Student: An arginine in one of the target's loops lies against both helices of this binder. What are we looking at?

Tutor: A bacterial nucleotidyl transferase of the AbiEii/AbiGii toxin family and a 63-residue minibinder. Every structure and outcome here is predicted, with no binding measurements behind it.

Student: The target sequence is MLTAAAYDIHVEQLLEKMRRFHATLTAVGIPYRIIGGLAVFIHVFEKDPLRARLTNDVDAALDRSDLPRIKAAAEMAEFRFRHVAGIDMLVDKEKPQARSAVRLVFVNEKVRTEYLEPVPASEPVRTKEGILIAPVADLVRMKLTSFRLKDKVHIQDLDGVGLITPEIEKSLSEPLRQRLAEVRATE

The starting binder is MSDDEREVVEDALDELAFAVERYRRDPEPGALERFVQQVRHAAELFEVAMKSERRRLAREARQ

A model of the two together, with the target as the first chain:
Amino acid sequence: MLTAAAYDIHVEQLLEKMRRFHATLTAVGIPYRIIGGLAVFIHVFEKDPLRARLTNDVDAALDRSDLPRIKAAAEMAEFRFRHVAGIDMLVDKEKPQARSAVRLVFVNEKVRTEYLEPVPASEPVRTKEGILIAPVADLVRMKLTSFRLKDKVHIQDLDGVGLITPEIEKSLSEPLRQRLAEVRATE
Amino acid sequence: MSDDEREVVEDALDELAFAVERYRRDPEPGALERFVQQVRHAAELFEVAMKSERRRLAREARQ
Repeated sequence: MLTAAAYDIHVEQLLEKMRRFHATLTAVGIPYRIIGGLAVFIHVFEKDPLRARLTNDVDAALDRSDLPRIKAAAEMAEFRFRHVAGIDMLVDKEKPQARSAVRLVFVNEKVRTEYLEPVPASEPVRTKEGILIAPVADLVRMKLTSFRLKDKVHIQDLDGVGLITPEIEKSLSEPLRQRLAEVRATE
Repeated sequence: MSDDEREVVEDALDELAFAVERYRRDPEPGALERFVQQVRHAAELFEVAMKSERRRLAREARQ
């Protein structure tokens, strides 16, 4: 994964949170995948470290049926489960700051009822350190589904290092493919 | 500025702050080139927000 020579100290704290999350879920055998800006950061960094964009959050997708087990495992480890403003998250017991939390979403559910597609659950990609992250195709689907300005930035970042391949584009539904075309045209 | 545009601008400001902090702390050989690249990278976010605002204001002016 990332080395000290490849990133600054602010990214190191985020990656440590990600590693603690991984260890907690792995200890009890709960599958997950890192999503969101951190997953985008990791994919882009592997292509070009200078194009990877900083993020402040760890986001993960998991199965809602595992939530009771996640709550129990987190309380026995170094996290505390919180539900705040409609968001499920794990916060650090020692420094329970919301911005340093692991935010949780659930596979096969629509995050908002008006969204075009549910959170996908394709086979995750494993980093060299064993961390599970969503494949680029799933990240593209999620970003084109939520389609906020920040999501368009993430699409541009992935596309800018060649990660949005013709195969990924062909795999998108027609409405999402139209949104990809829109992002590419507004460059 | 919309809420979405504000979020992107705040991210750009954070990227600039990290770039400044990194350069001031570790002015090693190659640090200036890295700093320039980081500033240009953050500027892309400002441009995204600026273009979004322009398009939104133009649309609102039409109704």

How do they meet?

Tutor: That arginine is the target's Arg53, in a loop running from Ala52 to Asn56. Nearby, a target helix presents Leu149, Lys150 and Val153, just after Arg148. Each round mutates the reference, meaning the best binder so far.

Student: Does the binder bind better with Glu15 to Gln, Glu44 to Asn and Leu45 to Tyr?

Tutor: No, it is predicted to be far worse, with no reliable pose. Both glutamates form salt bridges to target Arg53 in the reference, and Glu44 also to Arg51. Losing those charges might matter, but the mutations can't be separated. We keep the starting design.

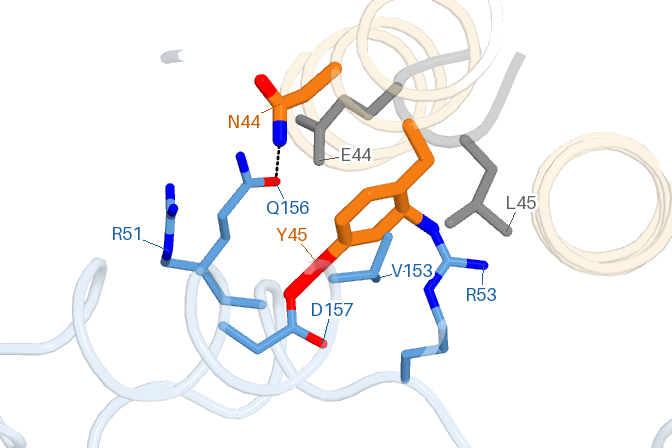
Leu45 to Tyr and Glu44 to Asn near target Arg51, Arg53 and Val153, with old side chains gray, new ones orange and target residues blue. Here and below, any dashes link polar atoms that lie close in one sampled model; only those that persist from model to model count as bonds in the text.

Student: Hypothetically, would Glu21 to Gln, Leu45 to Met and Val48 to Phe make binding worse or better?

Tutor: Far worse in the prediction, again without a trustworthy pose, so we drop them. Binder Val48 rests against target Leu149 and Val153, where a phenyl ring may be too bulky. Binder Leu45 also touches Val153, while Glu21 has no steady partner.

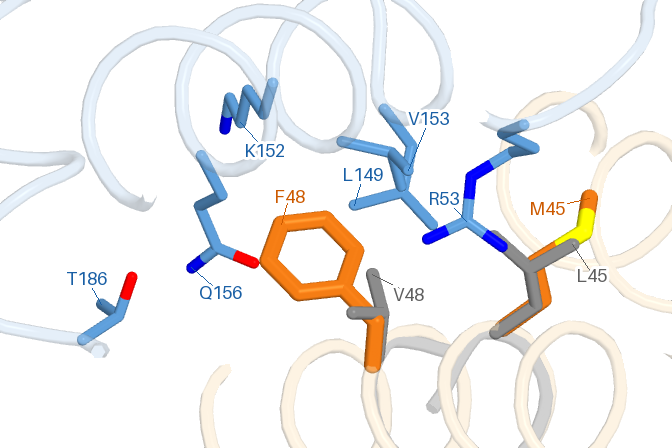
Val48 to Phe and Leu45 to Met near target Arg53, Leu149 and Val153.

Student: Would Arg22 to His, Leu45 to Tyr and Ser52 to Ala likely compromise the hold?

Tutor: Unlikely; the predicted hold tightens, and this becomes the reference. Tyr45 keeps leucine's contacts with target Arg53 and Val153, reaches Lys150 and hydrogen-bonds to His154. A ring tipped with a hydroxyl seems to suit this partly polar patch, though it did not rescue round one. His22 settles against target Asp8, and binder Ala52 stays beside target Leu149.

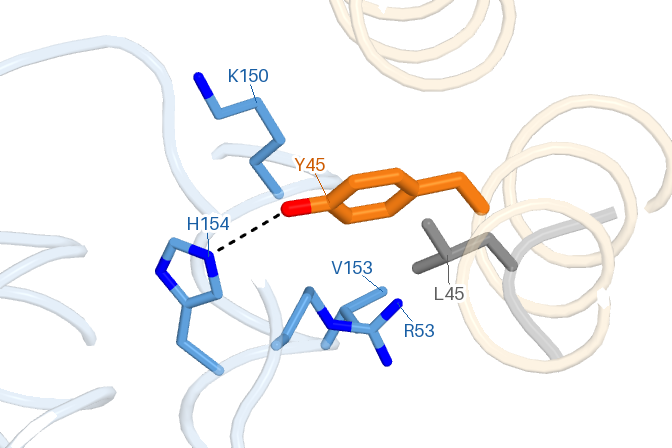
Leu45 to Tyr among target Arg53, Lys150, Val153 and His154.

Student: Is binding better with Asp4 to Ala and Glu33 to Gln?

Tutor: No, the model makes it far worse, and we discard both. Asp4 lies against target Arg148 and hydrogen-bonds to the Leu149 backbone, a bond alanine's side chain cannot make. Gln33 only grazes target Leu50, the pose shifts, and binder Tyr45 loses its hydrogen bond.

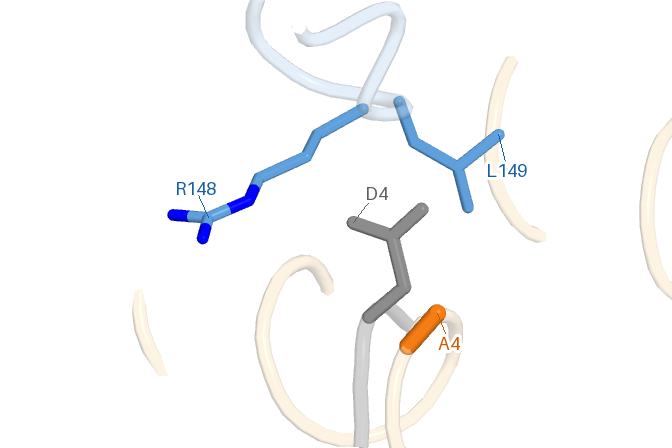
Asp4 to Ala beside target Arg148 and Leu149.

Student: Would Asp4 to Ile, Glu7 to Gln and Gln37 to Trp make it worse or better?

Tutor: Far worse, as computed, with no dependable pose, so the reference stands. Two acids vanish beside target Arg148, including Glu7, its salt-bridge partner. Tryptophan might also crowd target Leu50, which Gln37 touches.

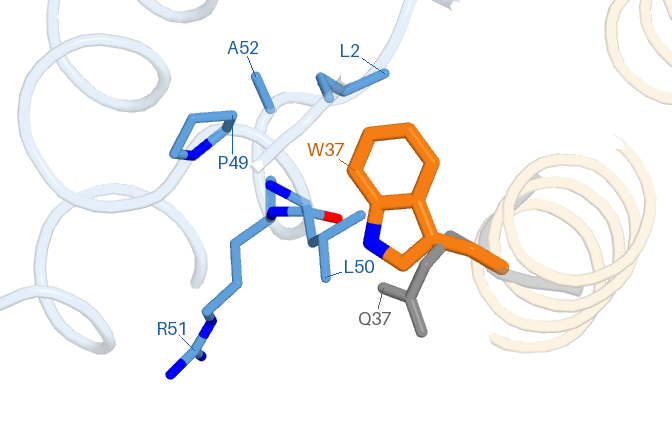
Gln37 to Trp, laid onto the earlier design's pose, near target Leu50, Arg51 and Ala52.

Student: Would Glu15 to Gln, Gln37 to Ala and Glu44 to Gln weaken the hold?

Tutor: Unlikely; it is expected to tighten, and we carry all three forward. Glu15 only skims target Leu54, whereas Gln15, whose amide can donate a hydrogen bond, engages that residue's backbone. Gln44 trades a salt bridge for hydrogen bonds to target Arg53 and Gln156, probably easing repulsion from target Asp157. Ala37 still touches target Leu50.

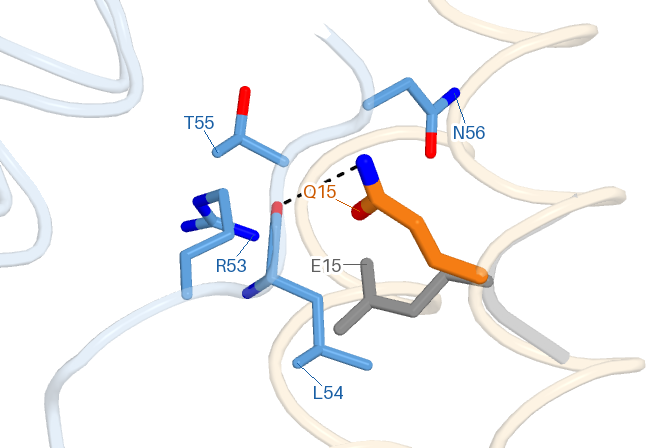
Glu15 to Gln beside target Arg53, Leu54, Thr55 and Asn56.

Student: Does it bind better with His22 to Arg, Tyr45 to Leu and Ala52 to Ser?

Tutor: No, worse by prediction, so these reversions are dropped. Leu45 retains only target Val153, and Arg22 loses histidine's hydrogen bonds to the backbone of target Tyr7 and Asp8. Ser52 still meets target Leu149. This supports round three's mutations as a group.

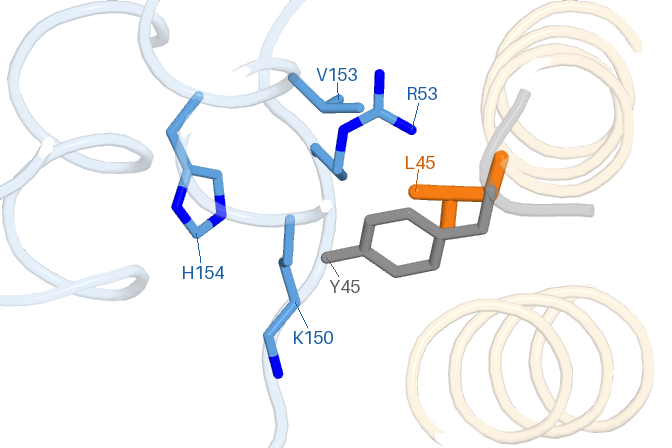
Tyr45 to Leu near target Arg53, Lys150, Val153 and His154.

Student: Would Gln15 to Met, Asp26 to Ser and Arg34 to Gln be worse or better?

Tutor: Neither; predicted binding is about the same, and the reference stays. Met15 gives up the backbone hydrogen bond but stretches along target Leu54, Thr55 and Asn56, perhaps an even trade. Gln34 keeps target Tyr7 and adds Leu50. Binder position 26 contributes little contact either way.

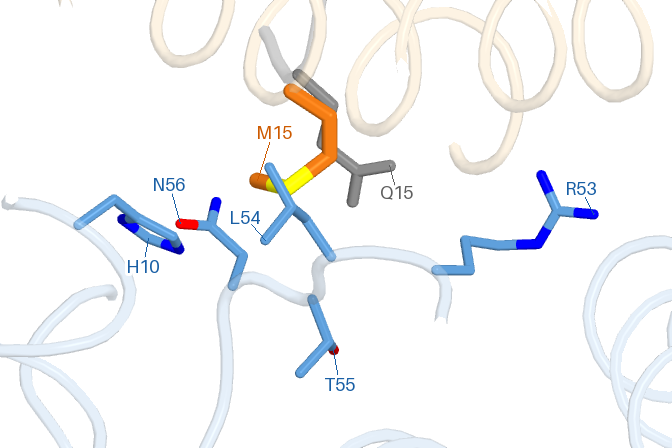
Gln15 to Met along target Leu54, Thr55 and Asn56.

Student: Would Glu5 to Met, Gln38 to Ile and His41 to Gln compromise the hold?

Tutor: Yes, the modelled hold weakens, so we leave them. Gln38 hydrogen-bonds to the backbone of target Ala52, which isoleucine's side chain cannot do. Gln41 still bonds to the target backbone and Met5 still touches target Leu149, but binder Tyr45 loses its bond to target His154.

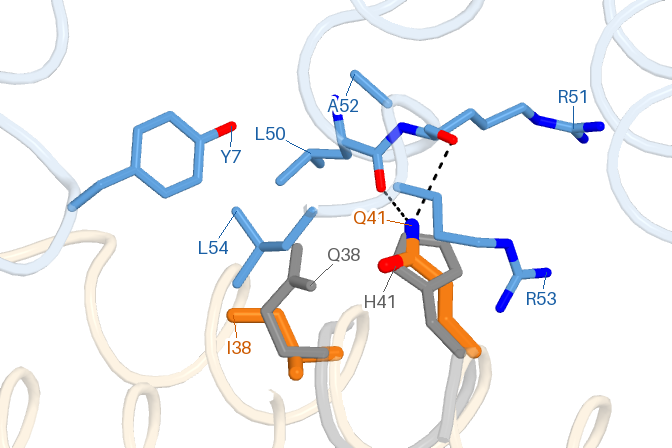
His41 to Gln and Gln38 to Ile along target Leu50 through Leu54.

Student: Is binding better with Asp4 to Met and His41 to Tyr?

Tutor: No, it is predicted to be far worse, and neither is kept. Tyr41 preserves histidine's contacts with target Leu50, Arg51 and Arg53. Met4 forfeits the salt bridge to target Arg148 and the bond to the Leu149 backbone, making it the likelier cause.

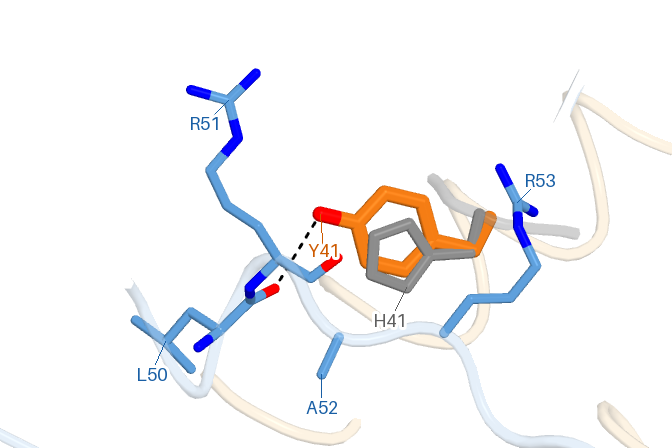
His41 to Tyr beside target Leu50, Arg51 and Arg53.

Student: Hypothetically, are Phe18 to Trp and His22 to Thr worse or better?

Tutor: Better in the model, giving a new reference. Phenylalanine touches target His10, while the larger indole spans both His10 and Asn56. Binder Gln15 and Gln38 gain hydrogen bonds to that Leu54 to Asn56 stretch, and binder Arg25 reaches target Ile9. Thr22 loses histidine's backbone bonds, so those appear dispensable here.

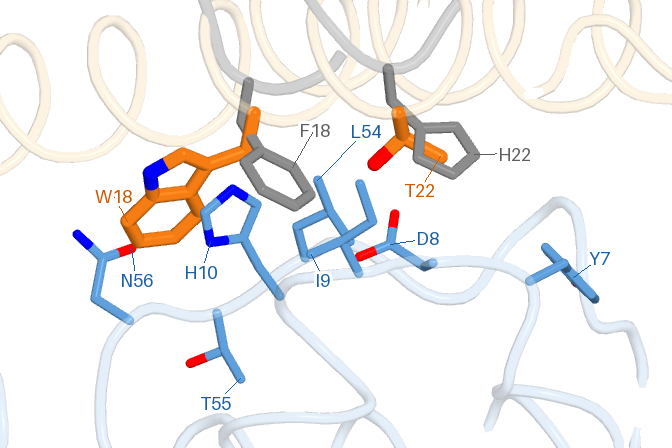
Phe18 to Trp and His22 to Thr near target Tyr7, Asp8, His10 and Asn56.

Student: Would Asp4 to Tyr, Glu5 to Gln and Thr22 to Val loosen the hold?

Tutor: Yes, greatly, by prediction, so we pass. Tyr4 actually adds contact with target Lys150, and Val22 meets target Ala6 and Tyr7, while Gln5 changes little. But binder Glu7 loses its salt bridges to target Arg148 and Lys150. Extra surface may not compensate for lost charge pairing.

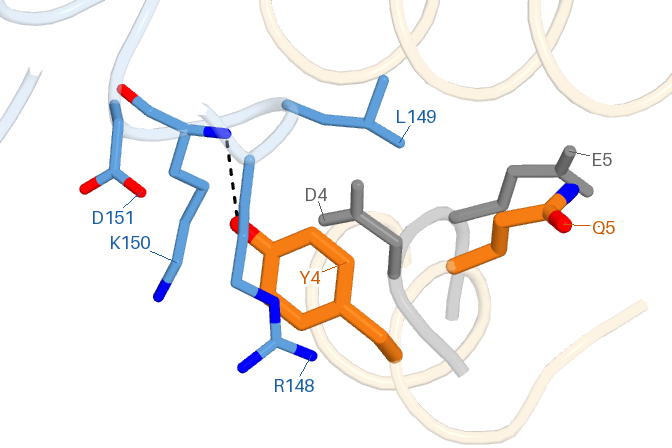
Asp4 to Tyr and Glu5 to Gln near target Arg148, Leu149 and Lys150.

Student: Does it bind better with Asp4 to Pro, His41 to Arg and Ala52 to Gly?

Tutor: No, the prediction is far worse and the pose uncertain, so nothing carries over. Proline removes Asp4's hydrogen bond, and arginine brings positive charge toward target Arg51 and Arg53. Glycine removes the methyl touching target Leu149 and may loosen the binder's helix. Any could contribute.

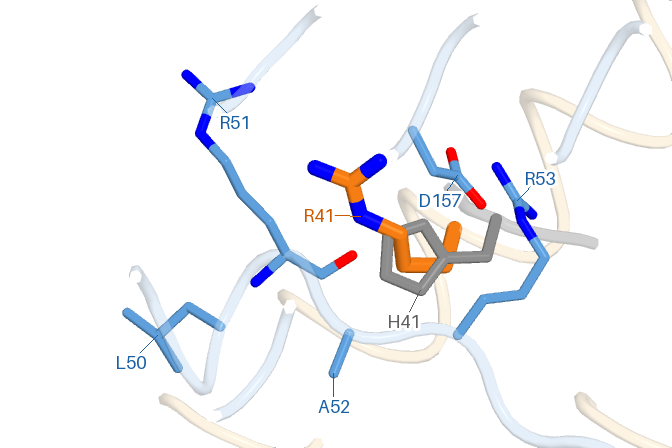
His41 to Arg near target Arg51, Arg53 and Asp157.

Student: Would Asp4 to Thr and Glu21 to Arg make it worse or better?

Tutor: Worse, as modelled, and the reference holds. Arg21 swaps a hydrogen bond to target His10 for a salt bridge to target Asp8. Thr4 touches target Leu149 without bonding to its backbone, and binder Glu7 again loses its salt bridges, perhaps outweighing the new one.

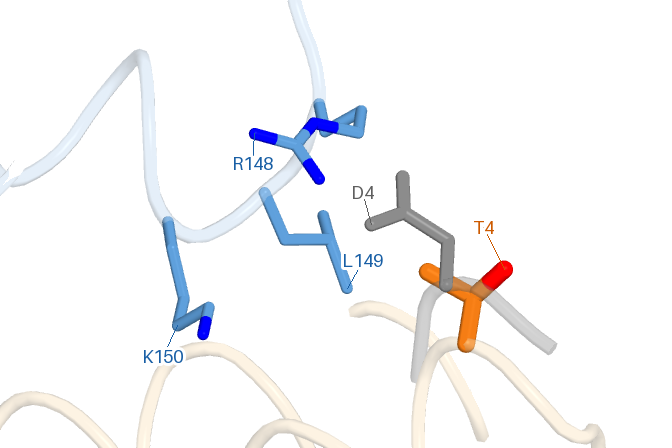
Asp4 to Thr beside target Arg148, Leu149 and Lys150.

Student: Would Asp4 to Pro, Glu7 to Tyr and Tyr45 to Gly compromise the hold?

Tutor: Yes, the predicted loss is large, and we reject them. Pro4 scarcely reaches target Leu149, and the binder's new Tyr7 finds no steady partner. Gly45 has no side chain to fill the space among target Arg53, Lys150 and Val153.

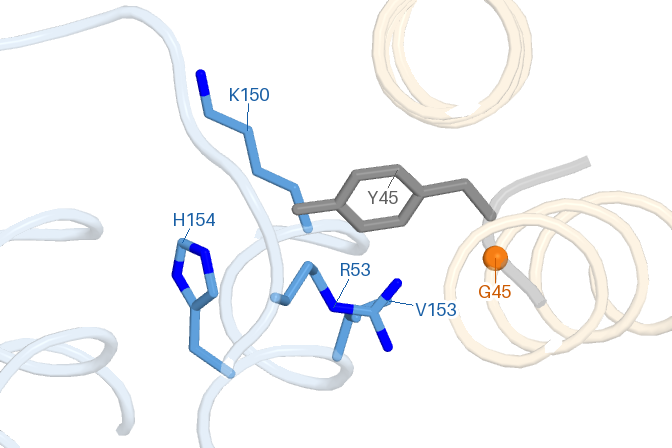
Tyr45 to Gly near target Arg53, Lys150, Val153 and His154.

Student: Is binding better with Gln15 to Leu, Arg34 to Ile and Tyr45 to Trp?

Tutor: No, it is computed to be far worse, so the reference stays. Trp45 covers the same residues as tyrosine but misses the hydrogen bond to target His154. Leu15 loses its bonds to target Leu54 and Asn56, though methionine was tolerated here earlier. Ile34 meets target Ala6 instead of Tyr7. The blame can't be divided.

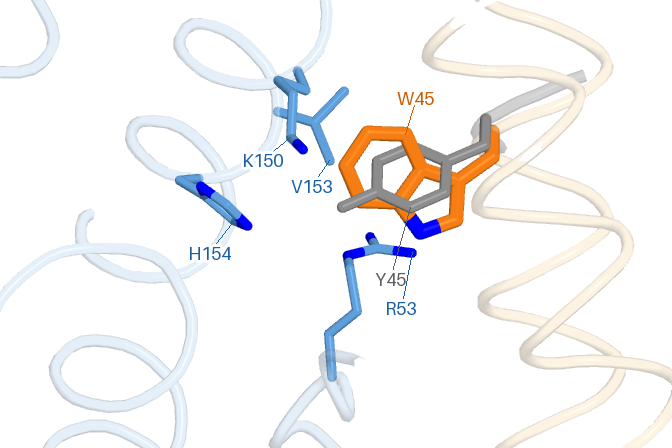
Tyr45 to Trp among target Arg53, Lys150, Val153 and His154.

Student: Would Glu7 to Tyr, Ala19 to Leu and Tyr45 to Leu be worse or better?

Tutor: Worse, the model says, and they are set aside. Leu19 gains contact with target Leu54, but Leu45 again touches only target Val153. Binder position 7 loses its salt bridges, and binder Asp14 and Gln15 let go of target Asn56.

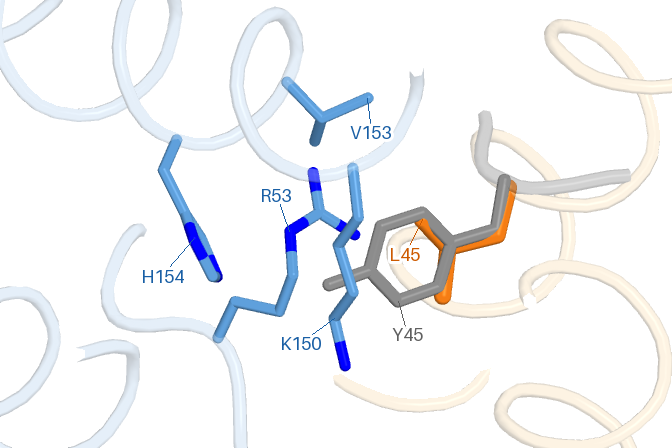
Tyr45 to Leu beside target Arg53, Lys150, Val153 and His154.

Student: Would Glu7 to Tyr, Glu21 to Asp and Ala49 to Leu weaken the hold?

Tutor: Yes, the expected hold is far weaker, so these go too. Tyrosine merely brushes target Asp57, where glutamate pairs with Arg148 and Lys150. Asp21, perhaps too short, loses target His10. Leu49 hardly reaches target Leu149, just like alanine.

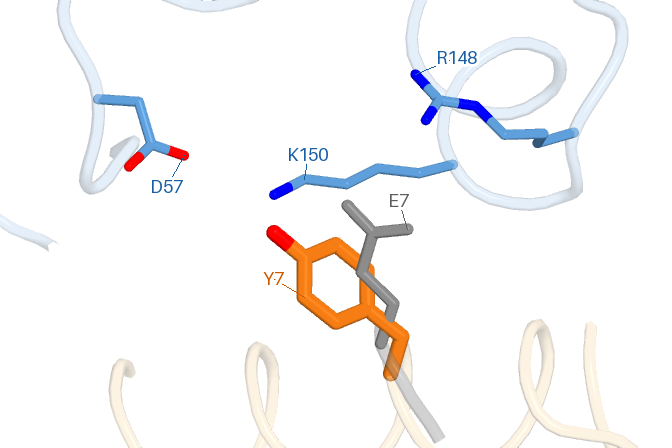
Glu7 to Tyr near target Asp57, Arg148 and Lys150.

Student: Which design is best overall?

Tutor: The one from round eleven, which includes the mutations of rounds three and six. It has a confident modelled interface and is predicted to bind far better than the start.

Its sequence is MSDDEREVVEDALDQLAWAVETYRRDPEPGALERFVAQVRHAAQYFEVAMKAERRRLAREARQ

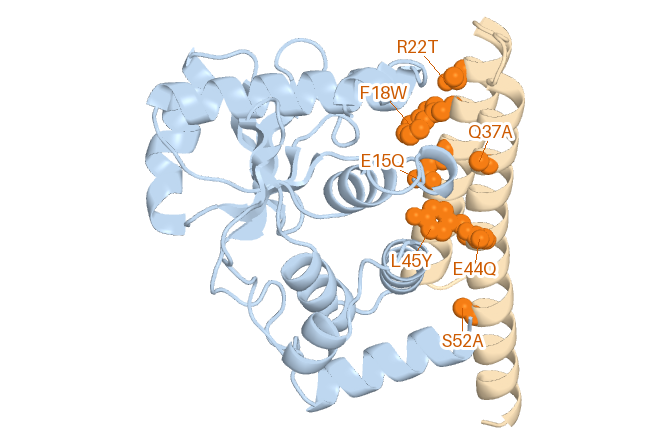
The final complex, with the target pale blue, the binder pale orange and side chains that differ from the start as orange spheres.

Student: What does this target want from a binder?

Tutor: The predictions favor acids on the binder's first helix: Asp4 and Glu7 by target Arg148, Leu149 and Lys150, with Asp11 and Asp14 pairing with target Arg99. They favor compact hydrophobic residues, binder Val8, Val48 and Ala52, around target Leu149. Binder Tyr45 supplies a ring and a hydrogen bond to target His154, and binder Trp18 spans target His10 and Asn56. Along target Leu50 to Asn56, they favor hydrogen-bonding side chains: binder Gln15, Gln38, His41 and Gln44.

They disfavor replacing binder Asp4, Glu7, His41 or Tyr45, and possibly enlarging Val48. Because every round combines mutations, these are recurring patterns or single hints, and no one residue's effect is isolated.